Nanobody variants against a DUF6894 domain-containing protein

The target is a DUF6894 domain-containing protein from Methylobacteriaceae.

Target sequence: MARYFFDVHDGSVHQFDDKGTEFDTLDEVREQAMRLLPDVARDQALHESGRNAYTVVVTDEDHHPVYSATLSLVGVWLIR

Starting nanobody, numbered sequentially along the chain: EVQLVESGGGLVQPGGSLTLSCAASGFTFSGYSMAWYRQAPGKKRELVAGIDVNGGANYMDSVKGRFTISRDNAKNSVYLQMNSLRAEDTAVYYCATELEVDLIYHAVWGQGTLVTVSS

Modelled complex:
């Protein structure tokens, strides 16, 4: 098992993970990163319209990046 | 060239205070979050404090109420005010950021400044 840190970037805000979480495999790490993004987008998108992009950057115990994933949400009004 | 240069470390007694500075160059400083990390001998590097582009700050639990992170975009600098210092705060302190190039984030680290808390 090793500890990994999941920082979330949403453009102007960087949510730092100061505690980290332990995983047995890198595939579990990738799965956790992929599951985190929809939750972040759900919580954030209800407050703003237009374009949003959310990136998780995963680092190991030495804080070297090991995985990154990005989710983009784009809405456009069609009634104008 | 991207650079982060820390300064302000030194020897201080328990209960004392220090201010660390980090001067940044080679990138658009105001567009990026900045962080302070520390690494004590025999320990892993740990996040101490972070500050986003809007000045929003977060801290590890053990330093909350004692440390304050701030930034000055006009001077391309980030600061760490350390008060009520303890022996456990002894470490090399690093300034860091993550720069985005073509959707890839790259870690950038300073060389570190040593803080020793000792009587």
């Amino acid at each position: 098992m090793a500890r990994y840190f999941f920082d979330v970037h949403d453009g102007s805000v960087h949510q730092f993970d100061d505690k980290g979480t332990e995983f047995d495999t890198l595939d579990e790490v990738r799965e956790q990163a992929m599951r985190l993004l929809p939750d972040v987008a759900r919580d954030q998108a209800l407050h703003e319209s237009g374009r949003n992009a959310y990136t998780v950057v995963v680092t190991d115990e030495d804080h070297h990046p090991v995985y990154s994933a990005t989710l983009s949400l784009v809405g456009v009004w069609l009634i104008r | 060239e991207v650079q982060l240069v820390e300064s302000g470390g030194g020897l201080v007694q328990p209960g004392g205070s220090l201010t660390l500075s980090c001067a940044a160059s080679g990138f658009t400083f105001s567009g990026y979050s900045m962080a302070w990390y520390r690494q004590a001998p025999g320990k892993k590097r740990e996040l101490v404090a972070g500050i986003d582009v809007n000045g929003g700050a977060n801290y590890m639990d053990s330093v909350k109420g004692r440390f304050t992170i701030s930034r000055d975009n006009a001077k391309n600098s980030v600061y760490l005010q350390m008060n009520s210092l303890r022996a456990e705060d002894t470490a090399v302190y690093y300034c860091a950021t993550e720069l985005e190039v073509d959707l890839i984030y790259h870690a950038v680290w300073g060389q570190g400044t040593l803080v020793t808390v000792s009587s």

All structures and binding outcomes here are computer predictions, not measurements.

Candidate 1 makes three changes to the starting binder: S to G at position 33 in CDR1, G to Y at position 50 in CDR2, and Y to G at position 105 in CDR3. The start, which is the running best, cannot be placed reliably on the target, so the partners of the old residues are unknown. Relative to it, the changes make a poorer predicted binder. The new placement is also uncertain. Two new glycines could loosen the loops, but no single change can be blamed.

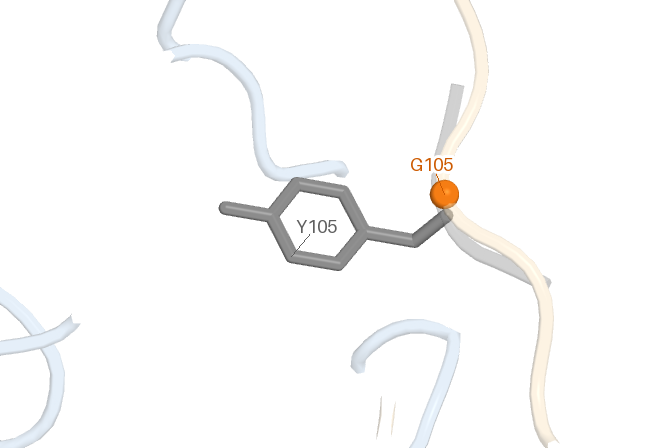
Y to G at position 105, with the old side chain in gray and the new residue in orange; target residues, blue in close-ups, are too distant to appear. Here and below, any dashes link polar atoms that lie close in one sampled model; the description keeps to bonds found in a majority of the models.

Candidate 2 changes Y to P at position 105 alone, replacing a CDR3 tyrosine with no assignable contacts. It is predicted to bind more loosely than the running best. No dependable pose emerges to show whether losing the aromatic ring or constraining the backbone matters more.

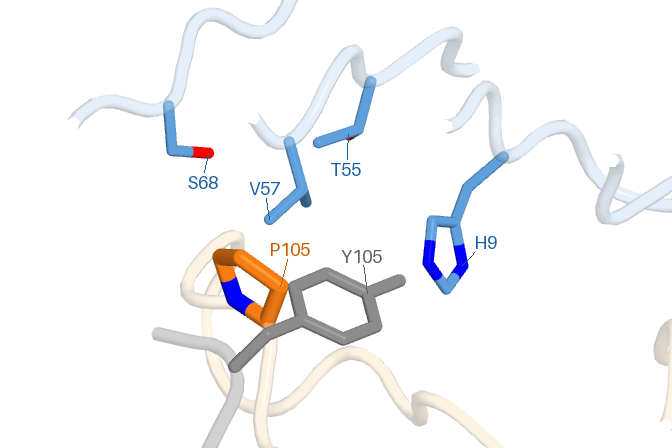
Y to P at position 105, with target H9, T55, V57 and S68.

Candidate 3 takes the same tyrosine to a small polar residue, Y to S at position 105. The change appears to impair predicted binding. The complex remains unresolved, so a loss of useful nonpolar surface is only a guess.

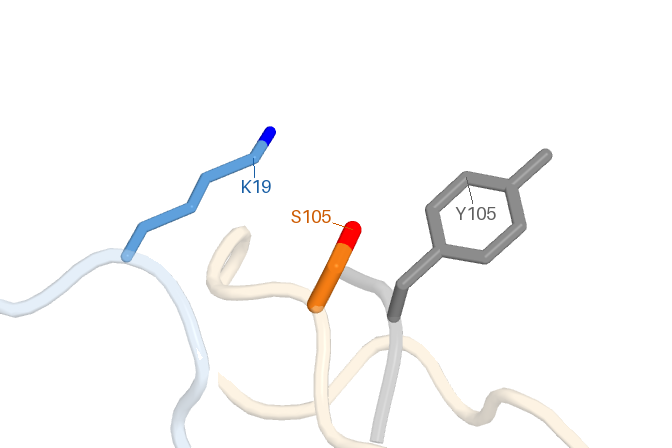
Y to S at position 105, with the old binder overlaid on the new pose and target K19 drawn.

Candidate 4 combines A to W at position 35 in CDR1 with V to Q at position 53 and N to F at position 58, both in CDR2. None of the old residues has a known partner. Predicted affinity is down against the running best. Two large aromatics may be hard to accommodate, though there is no trustworthy geometry to check this against.

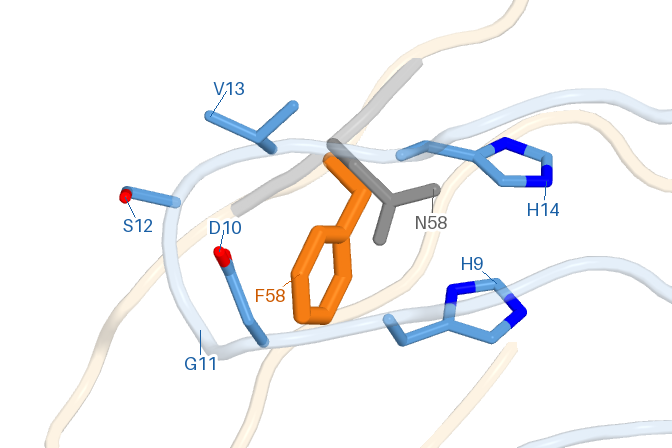
N to F at position 58, with the old binder overlaid on the new pose and target H9 through H14 drawn.

Candidate 5 alters all three loops: S to L at position 33, D to V at position 52 and E to Y at position 98. What these polar residues touch in the start is undetermined. The set makes a poorer predicted binder than the running best. Trading a hydroxyl and two negative charges for more hydrophobic side chains does not settle the pose, and their effects cannot be separated.

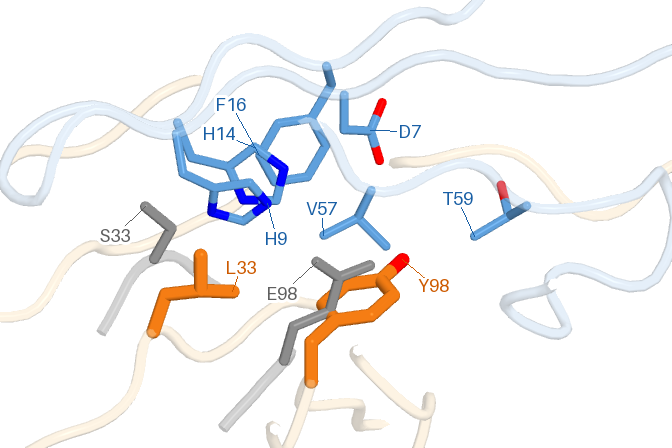
E to Y at position 98 and S to L at position 33, with target D7, H9, H14, F16, V57 and T59.

Candidate 6 changes A to R at position 35 in CDR1, plus E to S at position 98 and Y to Q at position 105 in CDR3, again without established contacts. Modelled binding is looser than for the running best. The binder becomes more positive and loses an aromatic ring, but its placement is too doubtful to say which matters.

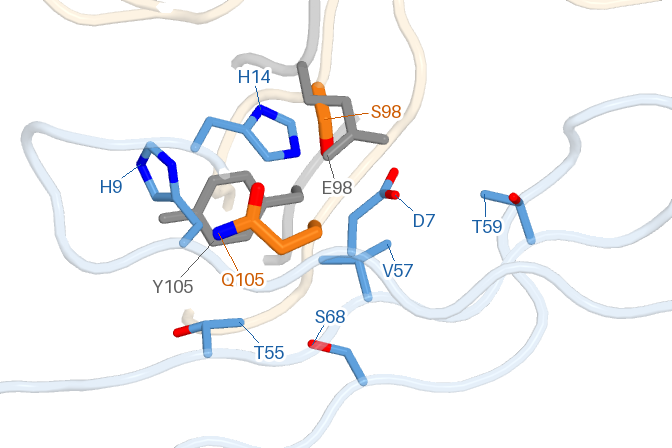
Y to Q at position 105 and E to S at position 98, with target residues including H9, T55, V57 and T59.

Candidate 7 changes G to I at position 50 in CDR2, where the glycine has no side chain and no defined partner. This appears to impair computed binding. A side chain that branches close to the backbone may crowd its neighbours, although the uncertain pose cannot confirm it.

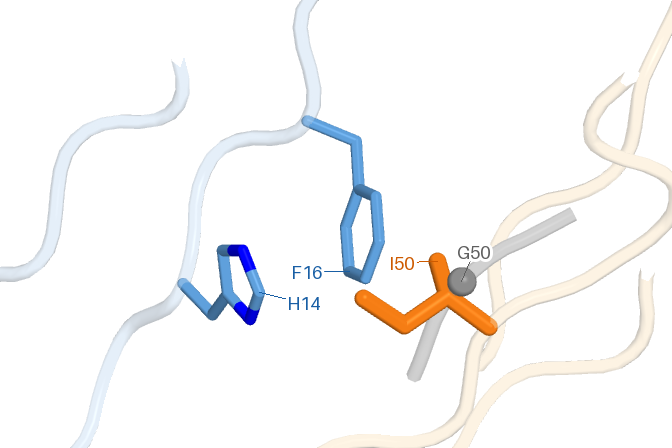
G to I at position 50, with target H14 and F16.

Candidate 8 makes one change per loop: S to T at position 33, I to E at position 51 and Y to L at position 105. The earlier contacts are unknown. Expected affinity reads down, and the binder still has no settled orientation. The isoleucine at this point of a nanobody usually faces the core, so a charge could disturb CDR2, but that change is not tested alone.

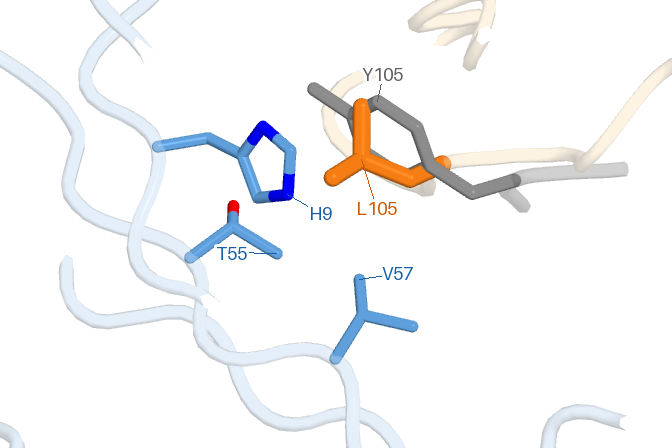
Y to L at position 105, with target H9, T55 and V57.

Candidate 9 returns to the CDR2 glycine, whose partners remain undefined, with G to F at position 50. Relative to the running best, this makes a roughly equivalent predicted binder, and it is not kept. No reliable contacts appear. Since phenylalanine is tolerated and isoleucine is not, shape may matter more here than size.

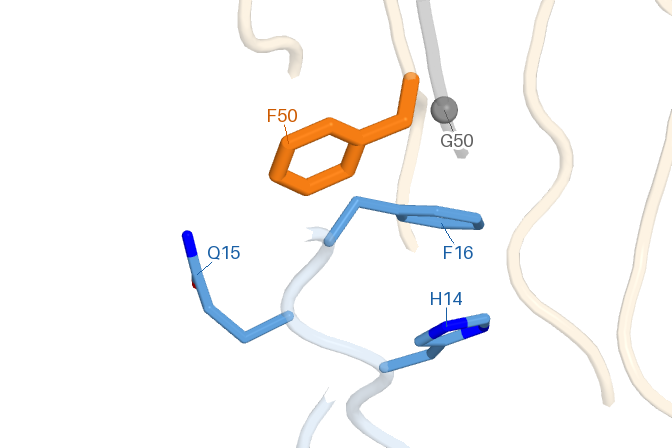
G to F at position 50, with target H14, Q15 and F16.

Candidate 10 changes A to N at position 35 in CDR1, along with I to N at position 51 and N to I at position 54 in CDR2. No contacts can be assigned to the old residues. The candidate is expected to hold the target more loosely. A polar residue at the probably buried position 51 is again a possible cause, but the pose is too unsure to explain the result.

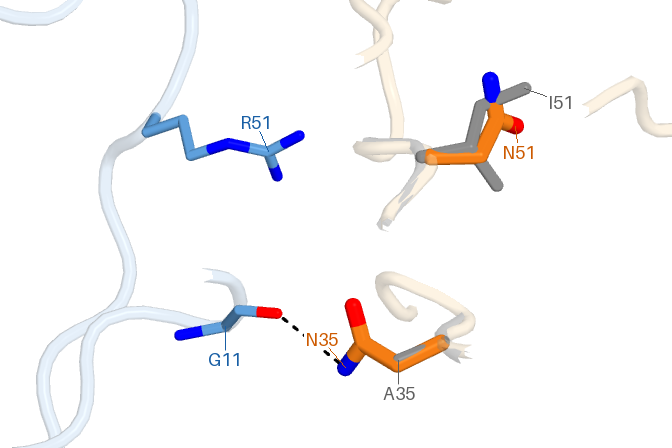
A to N at position 35 and I to N at position 51, with the old binder overlaid on the new pose and target G11 and R51 drawn.

Candidate 11 changes G to Q at position 50, giving the same CDR2 glycine a flexible amide side chain. In the prediction, this impairs binding and leaves the placement ambiguous. An amide without hydrogen-bond partners might suit the site less than a flat nonpolar ring does. The start remains the running best.

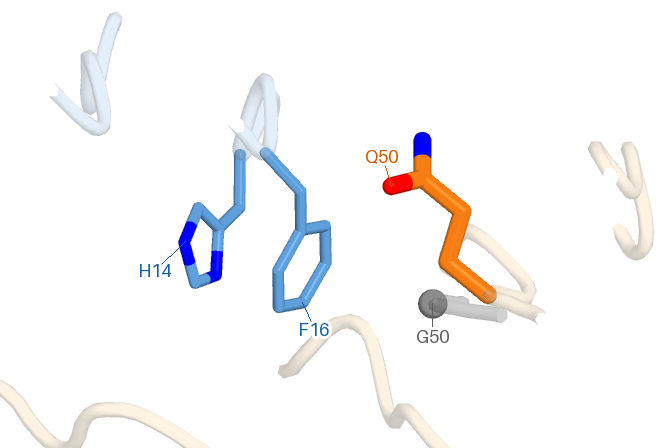
G to Q at position 50, with target H14 and F16.

Candidate 12 changes N to Q at position 58 in CDR2, adding one methylene to a residue with no known partner. Predicted affinity is sharply up, and this becomes the running best. The binder now takes a well-defined pose, in which its Q58 lies against target F16 and hydrogen bonds to that residue's backbone. The extra reach probably lets the amide meet a main-chain group, a directional contact that could help fix the whole binder in place.

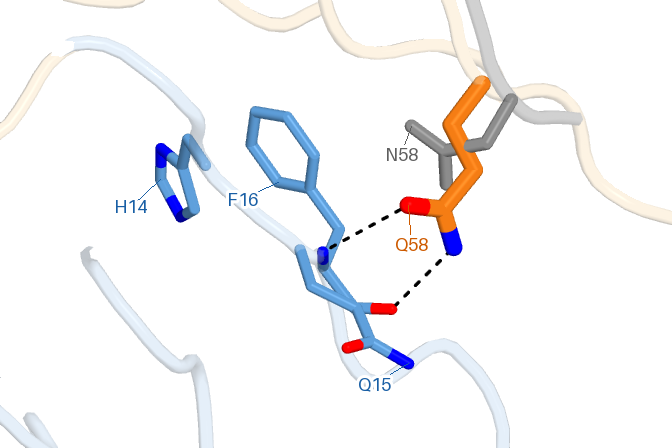
N to Q at position 58, with target H14, Q15 and F16.

Candidate 13 repeats Y to S at position 105, now with Q58 present. In the running best, this tyrosine rests on target T55, V57 and P65. The change makes a far poorer predicted binder, and the pose is no longer dependable. Serine is probably too small and polar to cover the nonpolar patch formed by those strand and loop residues. Tyrosine stays.

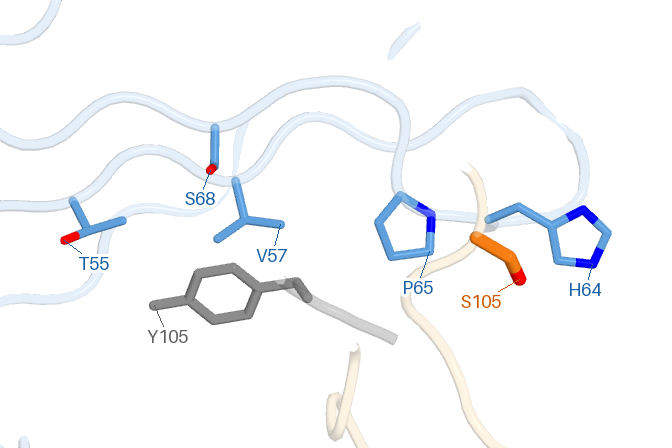
Y to S at position 105, overlaid on the earlier design's pose, with target T55, V57, H64, P65 and S68.

Candidate 14 changes N to G at position 54 in CDR2, where the asparagine hydrogen bonds to target S12. It is predicted to bind more tightly and becomes the running best, carrying G54 and Q58. The glycine only grazes S12, but neighbouring binder V53 gains a backbone-to-backbone hydrogen bond with it. Glycine's conformational freedom may let the turn bring the two main chains together, an arrangement apparently worth more than the bond given up.

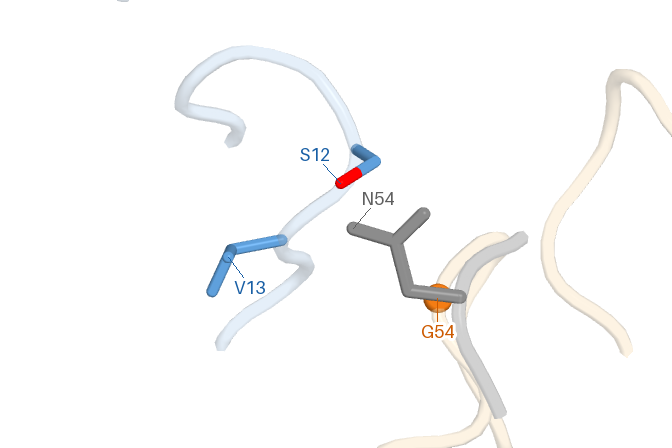
N to G at position 54, with target S12 and V13.

Candidate 15 changes S to N at position 33 in CDR1. The serine sits against target H14 and hydrogen bonds to it. The change appears to impair predicted binding severely, and it is dropped. Asparagine keeps both interactions and also reaches target F16. Elsewhere, binder A35 meets F16, while binder E98 contacts target D7 and hydrogen bonds to target H9. CDR2, however, loses ground: binder D52 gives up its contact with target V13 and its bond to the H14 backbone, and binder V53 loses its backbone bond to target S12. The larger side chain probably shifts the binder against this target loop, and the added contacts do not compensate.

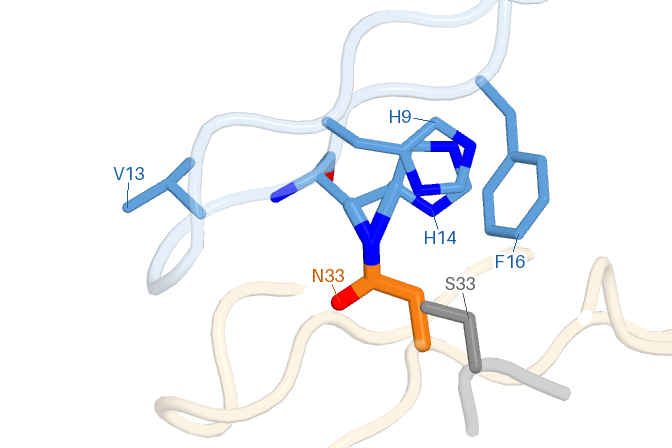
S to N at position 33, with target H9, V13, H14 and F16.

Candidate 16 combines M to I at position 34, Q to N at position 58 and Y to F at position 105. Beforehand, binder M34 in CDR1 brushes target F16, Q58 lies on F16 and bonds to its backbone, and Y105 covers target T55, V57, P65 and S68. Computed affinity is far down, so the running best stands. I34 remains marginal, N58 touches F16 without the hydrogen bond, and F105 keeps all its partners except T55. The shorter amide is the likeliest cause, since candidate 12 isolates that difference, though the other changes may contribute.

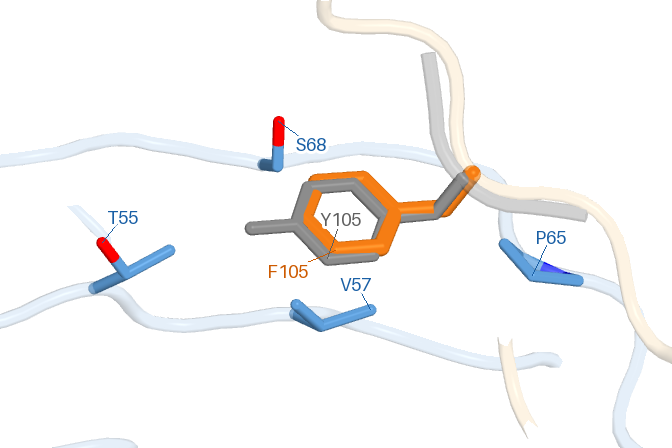
Y to F at position 105, with target T55, V57, P65 and S68.

Candidate 17 changes Y to N at position 32, a CDR1 site with no persistent target contact. Relative to the running best, it makes an essentially equivalent predicted binder and is not adopted. Asparagine finds no lasting partner either, which suggests that this side chain contributes little to the interface.

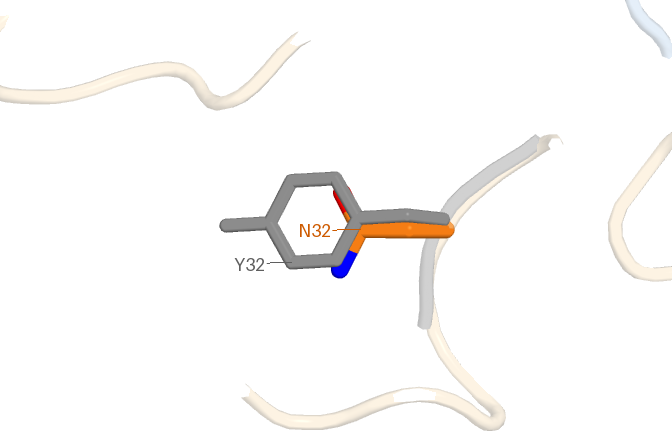
Y to N at position 32, with no target residue near enough to be drawn.

Candidate 18 combines Y to N at position 32 with two CDR3 changes, E to M at position 98 and Y to P at position 105. Binder Y32 has no regular partner, E98 only skims target H9, V57, T59 and P65, and Y105 lies across target T55, V57, P65 and S68. The candidate is modelled to bind more tightly, and all three changes enter the running best. N32 stays uninvolved, while M98 and P105 both press against target V57 and P65, with P105 also meeting S68. Binder E100 gains a hydrogen bond to target H9, and binder A107 loses its contact with P65.

Methionine plausibly suits this nonpolar patch better than a charged glutamate, and may let a compact proline share the coverage that tyrosine provides. Credit cannot be assigned to one change: N32 alone is neutral, P105 alone is unfavourable in the starting design, and M98 is never tried alone.

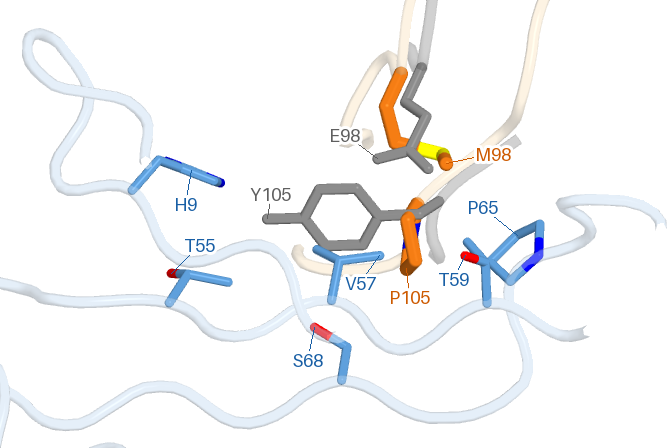
Y to P at position 105 and E to M at position 98, with target H9, T55, V57, T59, P65 and S68.

Candidate 19 changes M to K at position 34 in CDR1, with G to N at position 54 and Y to R at position 59 in CDR2. The old residues make only glancing contact with target F16, S12 and D18, respectively. Predicted affinity is down, and none of the changes is kept. The new residues touch the same partners just as lightly, N54 also brushes target V13, and binder M98 comes away from target V57. Losing the glycine probably costs something, given candidate 14, and lysine at the normally buried position 34 could unsettle the fold. The contacts do not distinguish these explanations.

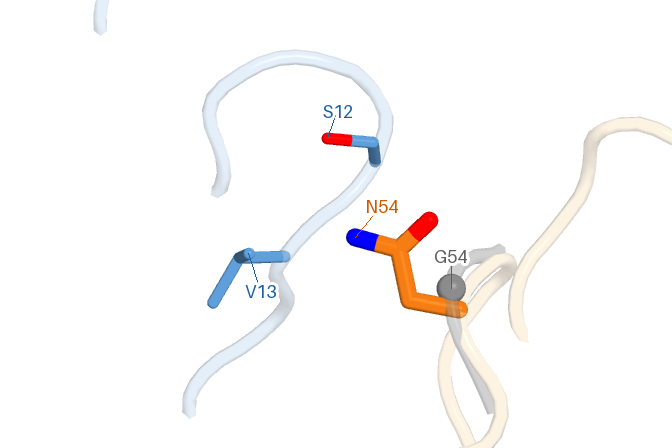
G to N at position 54, with target S12 and V13.

The overall best is candidate 18, which has a confidently modelled interface and is predicted to bind far better than the start. It carries Y to N at position 32, N to G at position 54, N to Q at position 58, E to M at position 98 and Y to P at position 105.

Final sequence: EVQLVESGGGLVQPGGSLTLSCAASGFTFSGNSMAWYRQAPGKKRELVAGIDVGGGAQYMDSVKGRFTISRDNAKNSVYLQMNSLRAEDTAVYYCATMLEVDLIPHAVWGQGTLVTVSS

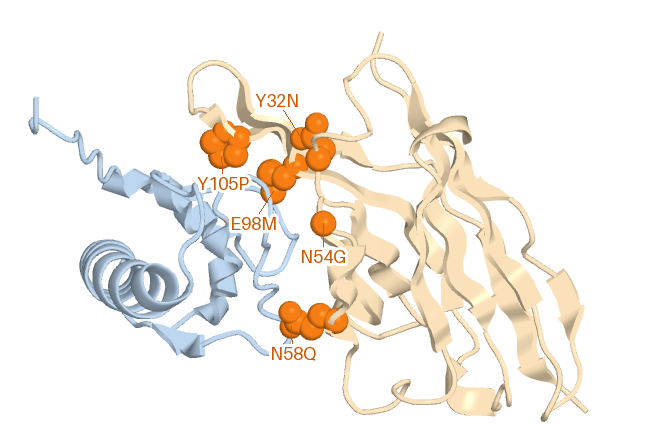
The whole final complex, with the target in pale blue, the binder in pale orange and the side chains that differ from the start as orange spheres.

The predictions favor a binder that hydrogen bonds to the backbone of the target loop from S12 to F16. Glutamine at binder position 58 has the strongest support, reaching the F16 backbone where asparagine does not. Glycine is preferred to asparagine at position 54, probably because it lets binder V53 pair with target S12. Binder D52 bonds to the target H14 backbone, and a small serine at position 33 engages the same histidine while leaving these CDR2 bonds intact.

They also favor nonpolar cover for target V57 and P65, supplied by tyrosine at binder position 105 or, in the best design, by M98 and P105 together, with binder E100 bonding to target H9 nearby. The binder's framework completes the interface, although no candidate tests it. Its Y37, R45 and W109 surround target H63, its L47 rests on target F16 and D18, and its K44 and D61 form salt bridges with target E61 and K19, respectively.

The predictions argue against shortening the amide at binder position 58, enlarging position 33 to asparagine, putting serine at 105, or putting isoleucine or glutamine at 50. Polar or charged residues at positions 34 and 51 are also suspect, though they appear only alongside other changes. On this target, the favored designs keep the backbone hydrogen bonds to the loop and keep the nonpolar patch covered, and extra contacts bought at the cost of those bonds are expected to be a poor trade.